Designing an antibody Fv against a DUF4373 domain-containing protein

The surface covered by the binder is a patch of helices and connecting loops on a DUF4373 domain-containing protein from Pseudomonadota. It mixes aromatic and aliphatic side chains with several charged ones. All structures here were modelled, and every gain, loss or lack of change is a computed estimate rather than a measurement.

Target sequence: MDEYNKNRKDIHILNGKLFYNIEIFGDYLAQREKYKSHKGLDAVHFYLVCKYGWLPSVARSLSFDDLNFLLAEEMHGWTLPPEAR

Starting Fv: VH: DVQLQESGPSLVKPSQTLSLTCSVTGDSNPWTIYSWIRKFPGNRLEYMGYVVHSDIRGYNPSLKSRISITRDTSKNQYYLDLNSVTTEDTATYYCANQPKPYWGQGTLVTVSA VL: DIVLTQSPATLSVTPGNSVSLSCRASQSVSDFLHWYQQKSHESPRLLIKYLDQLNSGIPSRFRGRGRGTRFRLSINSVETEDFGMYFCQQQNDYPQTFGGGTKLEIK

The two are predicted to dock like this:
């Protein structure tokens, strides 16, 4: 595999892992906050809506960079639970 | 705790601009939404619009050409301007934050010739 | 705009009895529905947020329930301080809208 395609493949794998981490963190938030109908990324959006009073559409429009920025303190020290690894 | 206080004129003439100030103490969260809501005679509530401390804002489409909501973060103040008022704009005007929310006491503005 | 229709417009009740107030949305608002109380000469007071979450400092005799486009606020054993106006509000779509209100008054 040439260097260009290896790097492109590695970036997609990394992005997939980072997205998966956000979704699992959403499950953690749902459990912590005792949400009845919100899980995964939806729970992340709902958490931010509740915390800041945004419209749901504002939360859903956040980029990955925005999510990482807003969740940095919440995710500090958090790691995937064993069952999600 | 967060406190909000509305200030401005209690009487405005038709065709003039209604200008109100919301002064906020105790809130340093840059993501808090500050909203203007009004209550008409007869107890109907209308959401007028909002601004976020970081300057994202939105307006009720029914008011779109007449309303402006602005902020001064150094003074922790939020402003409502409503242009070309009529007697139908007579209402009690509230500022409120989200998500708690805290509401101001409200200020009655009468539009009368 | 999402229209919230509250019924009844006025509800008369003897203190100690229980009541249920209705709010109907013109389209789904998911769980982004809130209930406010407003007494004469006071600012609105949030009772129930996000469908069924009791706001801090609100007595547990207030309960929210619903799904889809149909929502109810229940008040068990109404007390004299509960009389006043009740509004539902949606935060699902812009502009946020309020219902027309239900006046709870002494019978």
């Amino acid at each position: 595999m040439d260097e260009y395609n290896k790097n492109r493949k590695d970036i997609h794998i990394l992005n997939g892992k980072l997205f998966y981490n956000i979704e699992i963190f959403g499950d953690y938030l749902a459990q912590r906050e005792k949400y009845k109908s919100h899980k995964g990324l939806d729970a992340v959006h709902f958490y931010l809506v509740c915390k800041y009073g945004w419209l749901p559409s504002v939360a859903r429009s956040l980029s990955f960079d925005d999510l990482n920025f807003l969740l940095a303190e919440e995710m500090h020290g958090w790691t995937l639970p064993p069952e999600a690894r | 705790d967060v406190q909000l206080q509305e200030s401005g004129p209690s009487l405005v003439k038709p065709s003039q601009t209604l200008s109100l100030t919301c002064s906020v103490t105790g809130d340093s969260n840059p993501w808090t939404i500050y909203s203007w809501i009004r209550k008409f005679p007869g107890n109907r509530l209308e959401y007028m619009g909002y601004v976020v401390h970081s300057d994202i804002r939105g307006y009720n489409p029914s008011l779109k050409s007449r309303i402006s909501i602005t902020r001064d973060t150094s003074k922790n103040q939020y402003y409502l301007d409503l242009n070309s008022v009529t007697t139908e704009d007579t209402a009690t005007y509230y500022c409120a934050n989200q998500p708690k929310p805290y509401w101001g006491q409200g200020t009655l503005v009468t539009v009368s010739a | 705009d999402i229209v919230l229709t509250q019924s009844p417009a006025t509800l008369s009740v003897t203190p100690g009895n229980s009541v249920s107030l209705s709010c109907r949305a013109s389209q789904s608002v998911s769980d982004f529905l809130h209930w406010y109380q407003q007494k004469s000469h006071e600012s609105p007071r949030l009772l129930i947020k996000y469908l069924d979450q009791l706001n801090s400092g609100i007595p547990s005799r207030f309960r929210g329930r619903g799904r889809g486009t149909r929502f109810r606020l229940s008040i068990n054993s109404v007390e004299t301080e509960d009389f006043g106006m009740y509004f539902c509000q949606q935060q699902n779509d812009y502009p946020q809208t309020f219902g027309g209100g239900t006046k709870l008054e002494i019978k």

Binder residues carry the prefix H: for the heavy chain or L: for the light chain, and residues without a prefix belong to the target. Numbering runs sequentially along each chain rather than following an antibody scheme. The starting design could not be placed on the target with confidence, and it served as the first best design so far.

Trial 1 changed H:asparagine 29 to glycine in CDR-H1 and L:aspartate 31 to tyrosine in CDR-L1, and the result scored below the start. The mutations made one loop more flexible and traded a negative charge for an aromatic ring in the other. Neither design had a reliable pose, so contacts could not explain the drop.

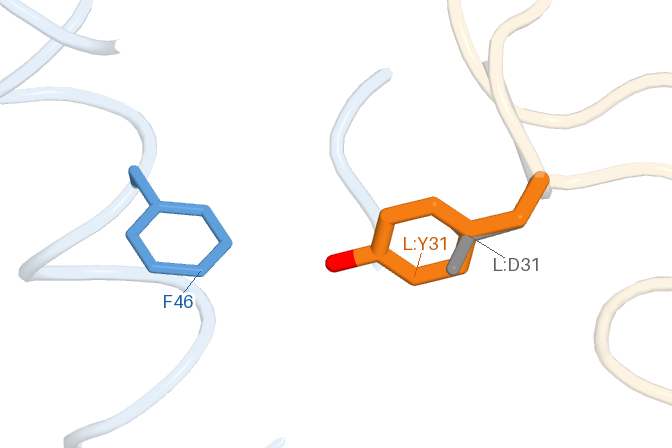
L:aspartate 31 to tyrosine near Phe46, with the old binder laid onto the new pose, the old side chain in gray, the new one in orange and the target's residues in blue. The close-ups each come from a single predicted structure, whose polar contacts are dashed; the text counts only contacts that most of the models share.

In trial 2, L:tyrosine 50 to isoleucine in CDR-L2 was predicted to bind worse. A branched aliphatic side chain replaced a flat ring and its hydroxyl. The placement remained uncertain, but this lone mutation hinted that hydrophobicity was not enough at this position.

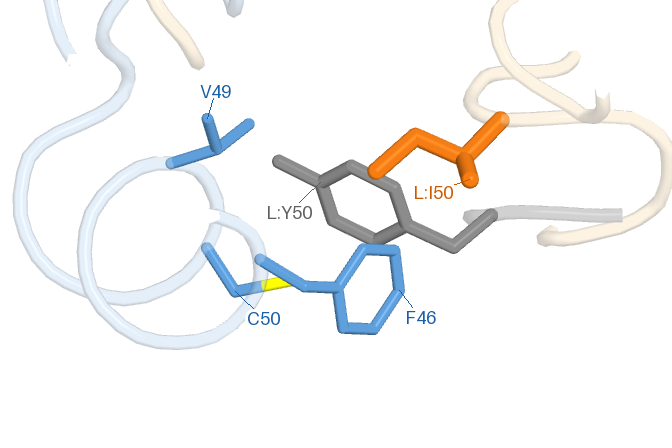
L:tyrosine 50 to isoleucine, with Phe46, Val49 and Cys50.

Trial 3 paired L:phenylalanine 32 to serine in CDR-L1 with L:tyrosine 50 to phenylalanine, and predicted affinity fell. One position lost its ring and the other only its hydroxyl. With no dependable model of the complex, the cost could not be assigned to either.

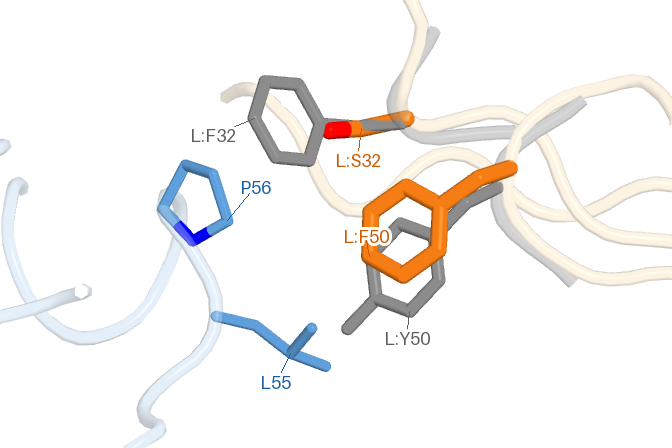
L:tyrosine 50 to phenylalanine and L:phenylalanine 32 to serine near Leu55 and Pro56, with the old binder laid onto the new pose.

Trial 4 combined L:phenylalanine 32 to serine with L:tyrosine 94 to asparagine in CDR-L3, and it scored below the start. Both mutations exchanged aromatic surface for small polar groups, and the binding mode was still unresolved. The starting design remained the best design so far.

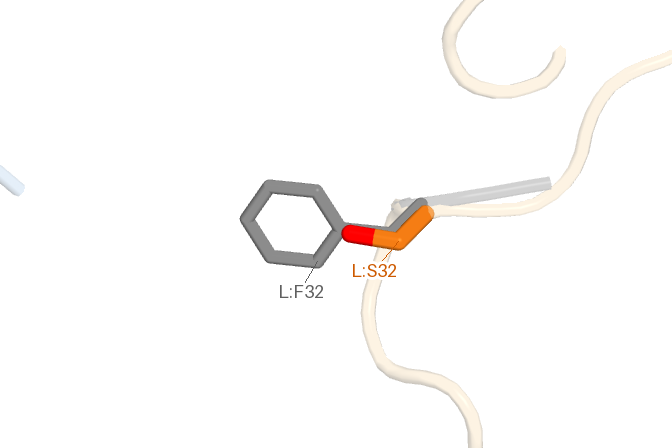
L:phenylalanine 32 to serine, with the old binder laid onto the new pose and no target residue near enough to draw.

Trial 5 introduced H:isoleucine 33 to leucine in CDR-H1 and H:proline 99 to valine in CDR-H3, which together were predicted to stabilize the complex. A confident pose now emerged. H:Leu33 formed a main-chain hydrogen bond with the backbone of Tyr52 and lay against Gly53 and Trp54, while H:Val99 rested on Lys51 and Tyr52. Moving the branch point away from the backbone at one site and releasing the proline constraint at the other may have helped the loops fit this stretch, though neither mutation was tested alone. Both were carried forward.

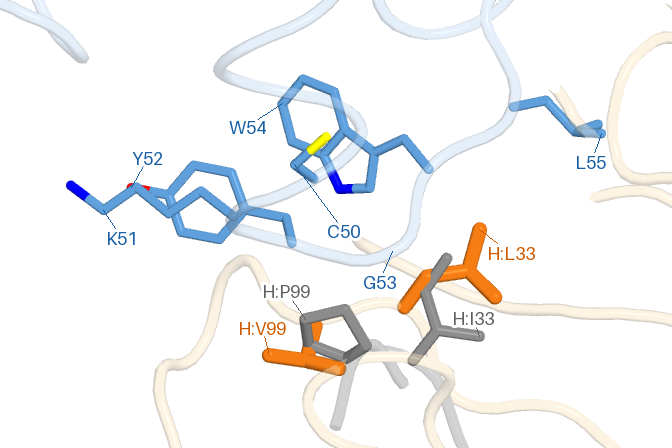
H:isoleucine 33 to leucine and H:proline 99 to valine, beside the target segment from Cys50 to Leu55.

Trial 6 changed H:tryptophan 31 to tyrosine in CDR-H1 and L:asparagine 92 to arginine in CDR-L3, leaving predicted affinity about level. Like the tryptophan, the tyrosine nestled against Tyr52, Trp54, Phe69 and Leu70 and kept a backbone hydrogen bond to Trp54. This hydrophobic cluster apparently accepted either ring. L:Asn92 had only grazed Pro56, and the arginine did little more, brushing Leu55 as well. Neither mutation was kept.

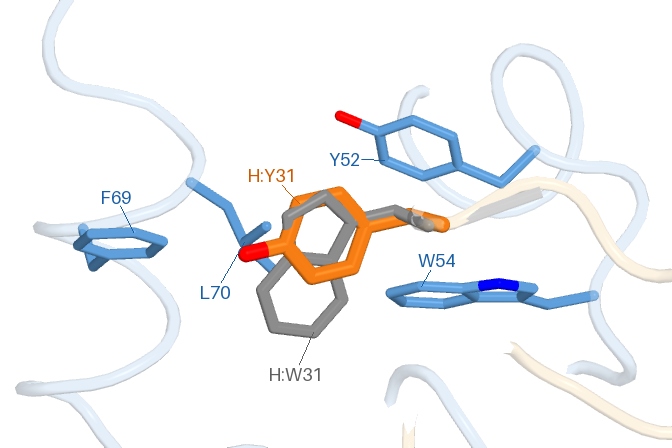
H:tryptophan 31 to tyrosine, with Tyr52, Trp54, Phe69 and Leu70.

In trial 7, L:tyrosine 50 to tryptophan was predicted to destabilize the complex. The tyrosine had lain against Phe46, Val49 and Cys50 on a target helix, and with tryptophan the pose became uncertain. Since the smaller isoleucine had also fared worse, albeit in the starting design, this site probably depended on the shape of the side chain more than on its bulk.

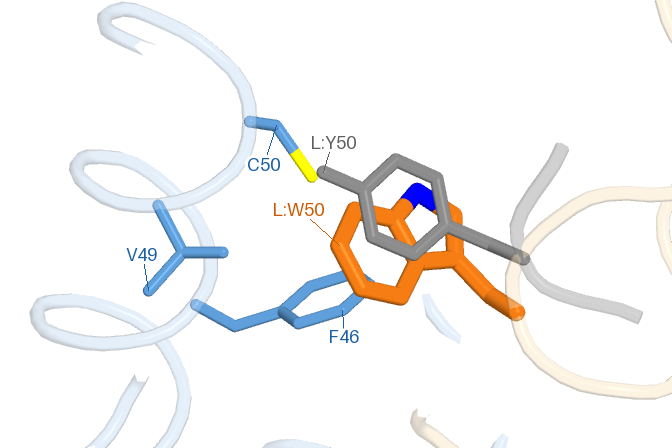
L:tyrosine 50 to tryptophan, with Phe46, Val49 and Cys50.

Trial 8 changed H:histidine 53 to phenylalanine in CDR-H2, and predicted affinity rose. Neither side chain made lasting contact with the target, and elsewhere L:Tyr94 lost its packing against Leu55. The contacts therefore did not account for the gain from this less polar ring. The design became the best design so far.

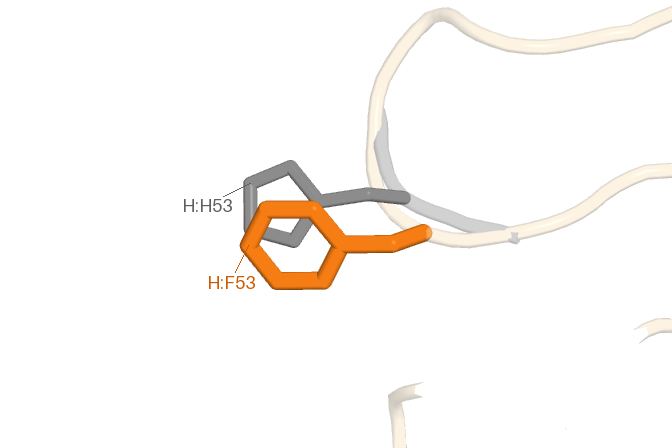
H:histidine 53 to phenylalanine, with no target residue close enough to be shown.

Trial 9 made two mutations in CDR-H1, H:asparagine 29 to serine and H:leucine 33 to proline, and was predicted to bind worse. The shorter serine only skimmed Tyr52, where the asparagine had packed. The proline still met Gly53 and Trp54 but lost the main-chain hydrogen bond with Tyr52, as might be expected of a residue with no amide hydrogen to donate. H:Val52 also came away from Trp54, while L:Tyr50 gained a hydrogen bond to the Val49 backbone. The weakened hold on Tyr52 was a plausible cause, and both mutations contributed to that loss of contact.

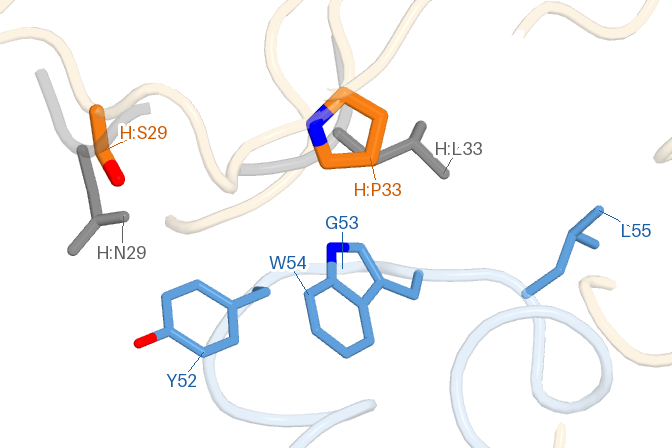
H:leucine 33 to proline and H:asparagine 29 to serine, with Tyr52, Gly53, Trp54 and Leu55.

Trial 10 changed L:glutamine 91 to leucine and L:glutamine 96 to leucine, both in CDR-L3, and predicted affinity fell steeply. L:Gln91 had hydrogen-bonded to the backbone of Gly53 and Trp54, and L:Gln96 had leaned on Leu55. The mutant had no trustworthy pose. Leucine cannot replace the hydrogen bonds of a side-chain amide, so it may have left the target's loop backbone without a partner, although the two positions were not tested separately.

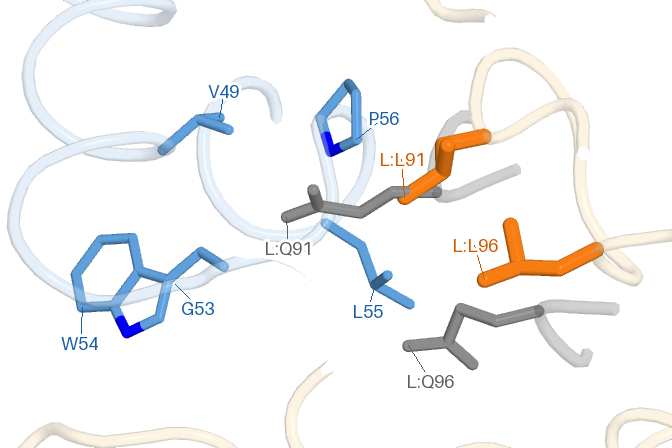
L:glutamine 91 to leucine and L:glutamine 96 to leucine, with Val49 and the segment from Gly53 to Pro56.

Trial 11 combined H:valine 52 to tryptophan and H:isoleucine 56 to valine in CDR-H2 with L:aspartate 52 to glutamate in CDR-L2, and it scored below the best design so far. The tryptophan kept the valine's contact with Trp54 and reached Val58, while shortening H:Ile56 removed its faint touch on Val58. The glutamate preserved the salt bridge with Lys36. Elsewhere L:Tyr94 regained Leu55, but H:Leu33 slipped off Gly53. The larger ring may have shifted the neighbouring loop, though the contacts singled out no one cause.

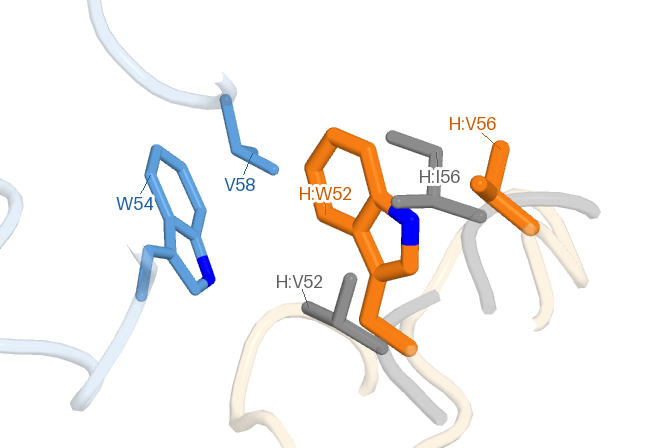
H:valine 52 to tryptophan and H:isoleucine 56 to valine, with Trp54 and Val58.

In trial 12, H:tryptophan 31 to asparagine was predicted to bind worse. The backbone hydrogen bond to Trp54 and the contact with Tyr52 survived, but the packing against Trp54, Phe69 and Leu70 disappeared. Renewed contact between L:Tyr94 and Leu55 did not make up for it. Set beside the tyrosine of trial 6, this suggested that the cluster needed a large ring to cover it, which a small polar amide could not supply.

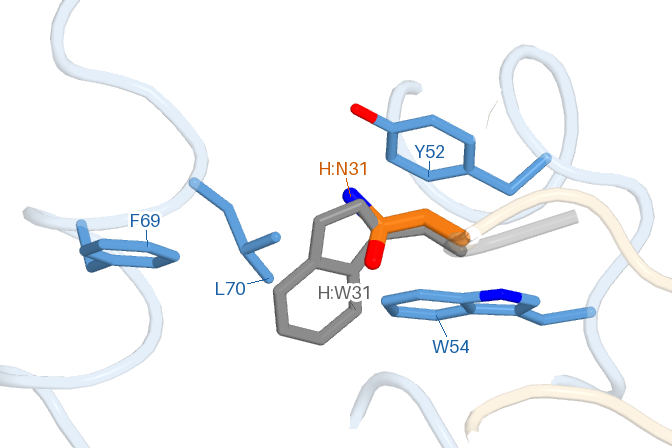
H:tryptophan 31 to asparagine, with Tyr52, Trp54, Phe69 and Leu70.

Trial 13 joined H:tryptophan 31 to asparagine with H:isoleucine 56 to methionine, and the pair was predicted to destabilize the complex. This time the Fv could not be placed reliably. H:Ile56 had been only marginally in touch with Val58, and a longer, flexible side chain there did not rescue the loss of the tryptophan.

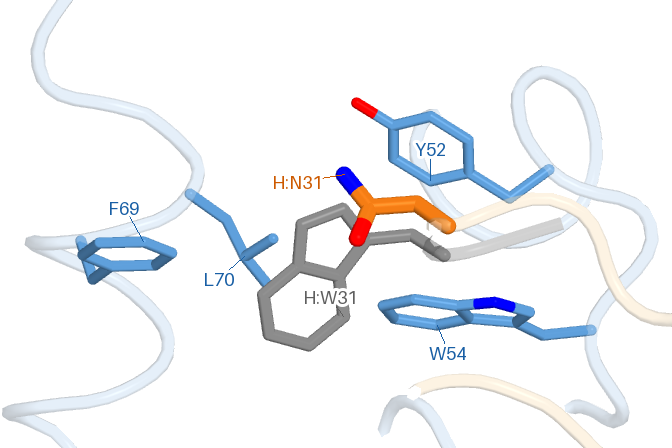
H:tryptophan 31 to asparagine, shown among Tyr52, Trp54, Phe69 and Leu70.

Trial 14 brought together H:tryptophan 31 to phenylalanine, L:aspartate 31 to glutamine and L:tyrosine 50 to threonine, and it scored far below the best design so far. No convincing pose remained. The mutations shrank the ring in the hydrophobic cluster, neutralized the carboxylate that had hydrogen-bonded to His38, and removed the ring lying on Phe46, Val49 and Cys50. With so much disturbed at once, the result did not show whether phenylalanine alone could stand in for H:Trp31.

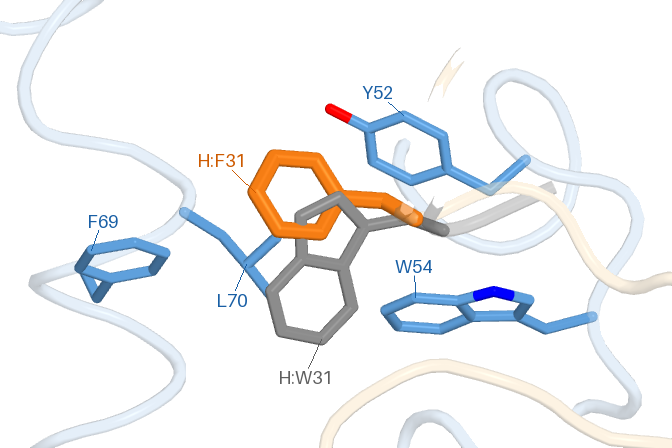
H:tryptophan 31 to phenylalanine, with Tyr52, Trp54, Phe69 and Leu70.

Trial 15 changed H:serine 54 to arginine in CDR-H2, H:glutamine 98 to threonine in CDR-H3 and L:tyrosine 94 to asparagine, and predicted affinity rose sharply. The serine had made no consistent contact, whereas the long, positively charged arginine formed a salt bridge with Asp66. H:Thr98 gave up the glutamine's slight contact with Gly53, and L:Asn94 grazed Leu55 much as the tyrosine had. Elsewhere H:Tyr50 settled against Val58, H:Phe53 reached Leu62 and H:Asn97 hydrogen-bonded to the Tyr52 backbone, while H:Val99 left Lys51 and Tyr52. The salt bridge may have drawn CDR-H2 onto the target, but no variant isolated it. All three mutations were carried forward.

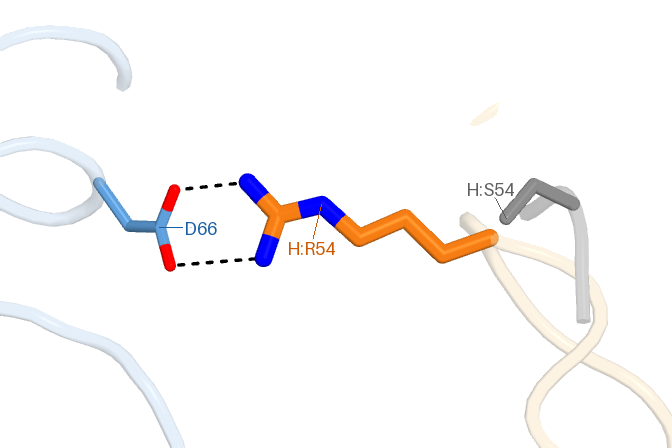
H:serine 54 to arginine, with Asp66.

In trial 16, L:aspartate 31 to glutamate and L:glutamine 53 to arginine, the latter in CDR-L2, scored about the same as the best design so far. The glutamate kept the hydrogen bond to His38 and added packing against His38 and Phe46. The arginine lay along Tyr35 and Phe46, where the glutamine had made no persistent contact, and L:Gln91 gained contact with Leu55. The cost of ordering longer, flexible side chains may have offset the extra packing. Neither mutation was adopted.

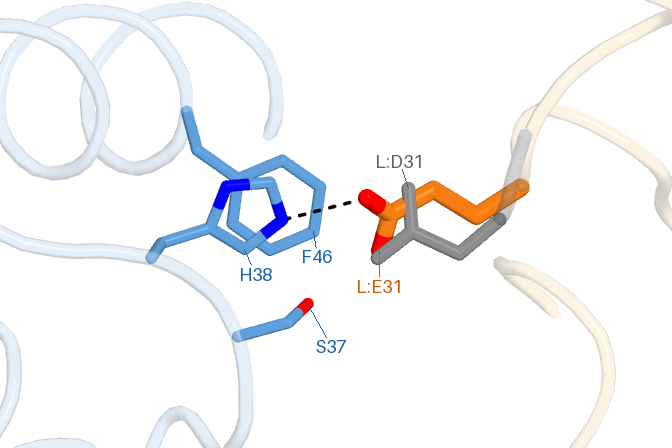
L:aspartate 31 to glutamate, with Ser37, His38 and Phe46.

The best design overall came from trial 15. It differed from the start by H:Leu33, H:Phe53, H:Arg54, H:Thr98, H:Val99 and L:Asn94, and was predicted to bind far better, with moderate confidence in the modelled interface.

Final Fv: VH: DVQLQESGPSLVKPSQTLSLTCSVTGDSNPWTLYSWIRKFPGNRLEYMGYVVFRDIRGYNPSLKSRISITRDTSKNQYYLDLNSVTTEDTATYYCANTVKPYWGQGTLVTVSA VL: DIVLTQSPATLSVTPGNSVSLSCRASQSVSDFLHWYQQKSHESPRLLIKYLDQLNSGIPSRFRGRGRGTRFRLSINSVETEDFGMYFCQQQNDNPQTFGGGTKLEIK

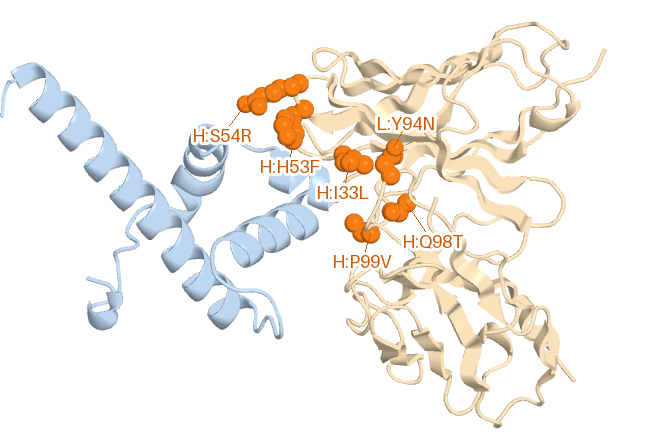
The whole final complex, with the target in pale blue, the binder in pale orange and the side chains that differ from the start as orange spheres.

The predictions favor a binder that pairs with the target's backbone from Lys51 to Trp54 and covers the hydrophobic side chains around it. In the final model, the hydrogen bonds to that backbone came from H:Trp31, H:Leu33, H:Asn97, H:Lys100 and L:Gln91. The cluster of Tyr52, Trp54, Phe69 and Leu70 favored a large aromatic at H:31, with tyrosine apparently serving as well as tryptophan. H:Tyr50, H:Val52 and H:Phe53 together covered Trp54, Leu55, Val58 and Leu62. On the light-chain side, L:Phe32 and L:Tyr50 set their rings against the helix bearing Phe46, and no tested replacement of either helped. Around this core, the models favor arginine at H:54 facing Asp66, an acid at L:52 facing Lys36 and an acid at L:31 facing His38.

The predictions argue most directly against asparagine at H:31 and against isoleucine or tryptophan at L:50. Proline at H:33, tryptophan at H:52 and leucines at L:91 and L:96 are also suspect, though each was tried only alongside other mutations. Extra contact at the rim did not by itself raise predicted affinity, so the backbone hydrogen bonds and aromatic packing are the features to preserve first.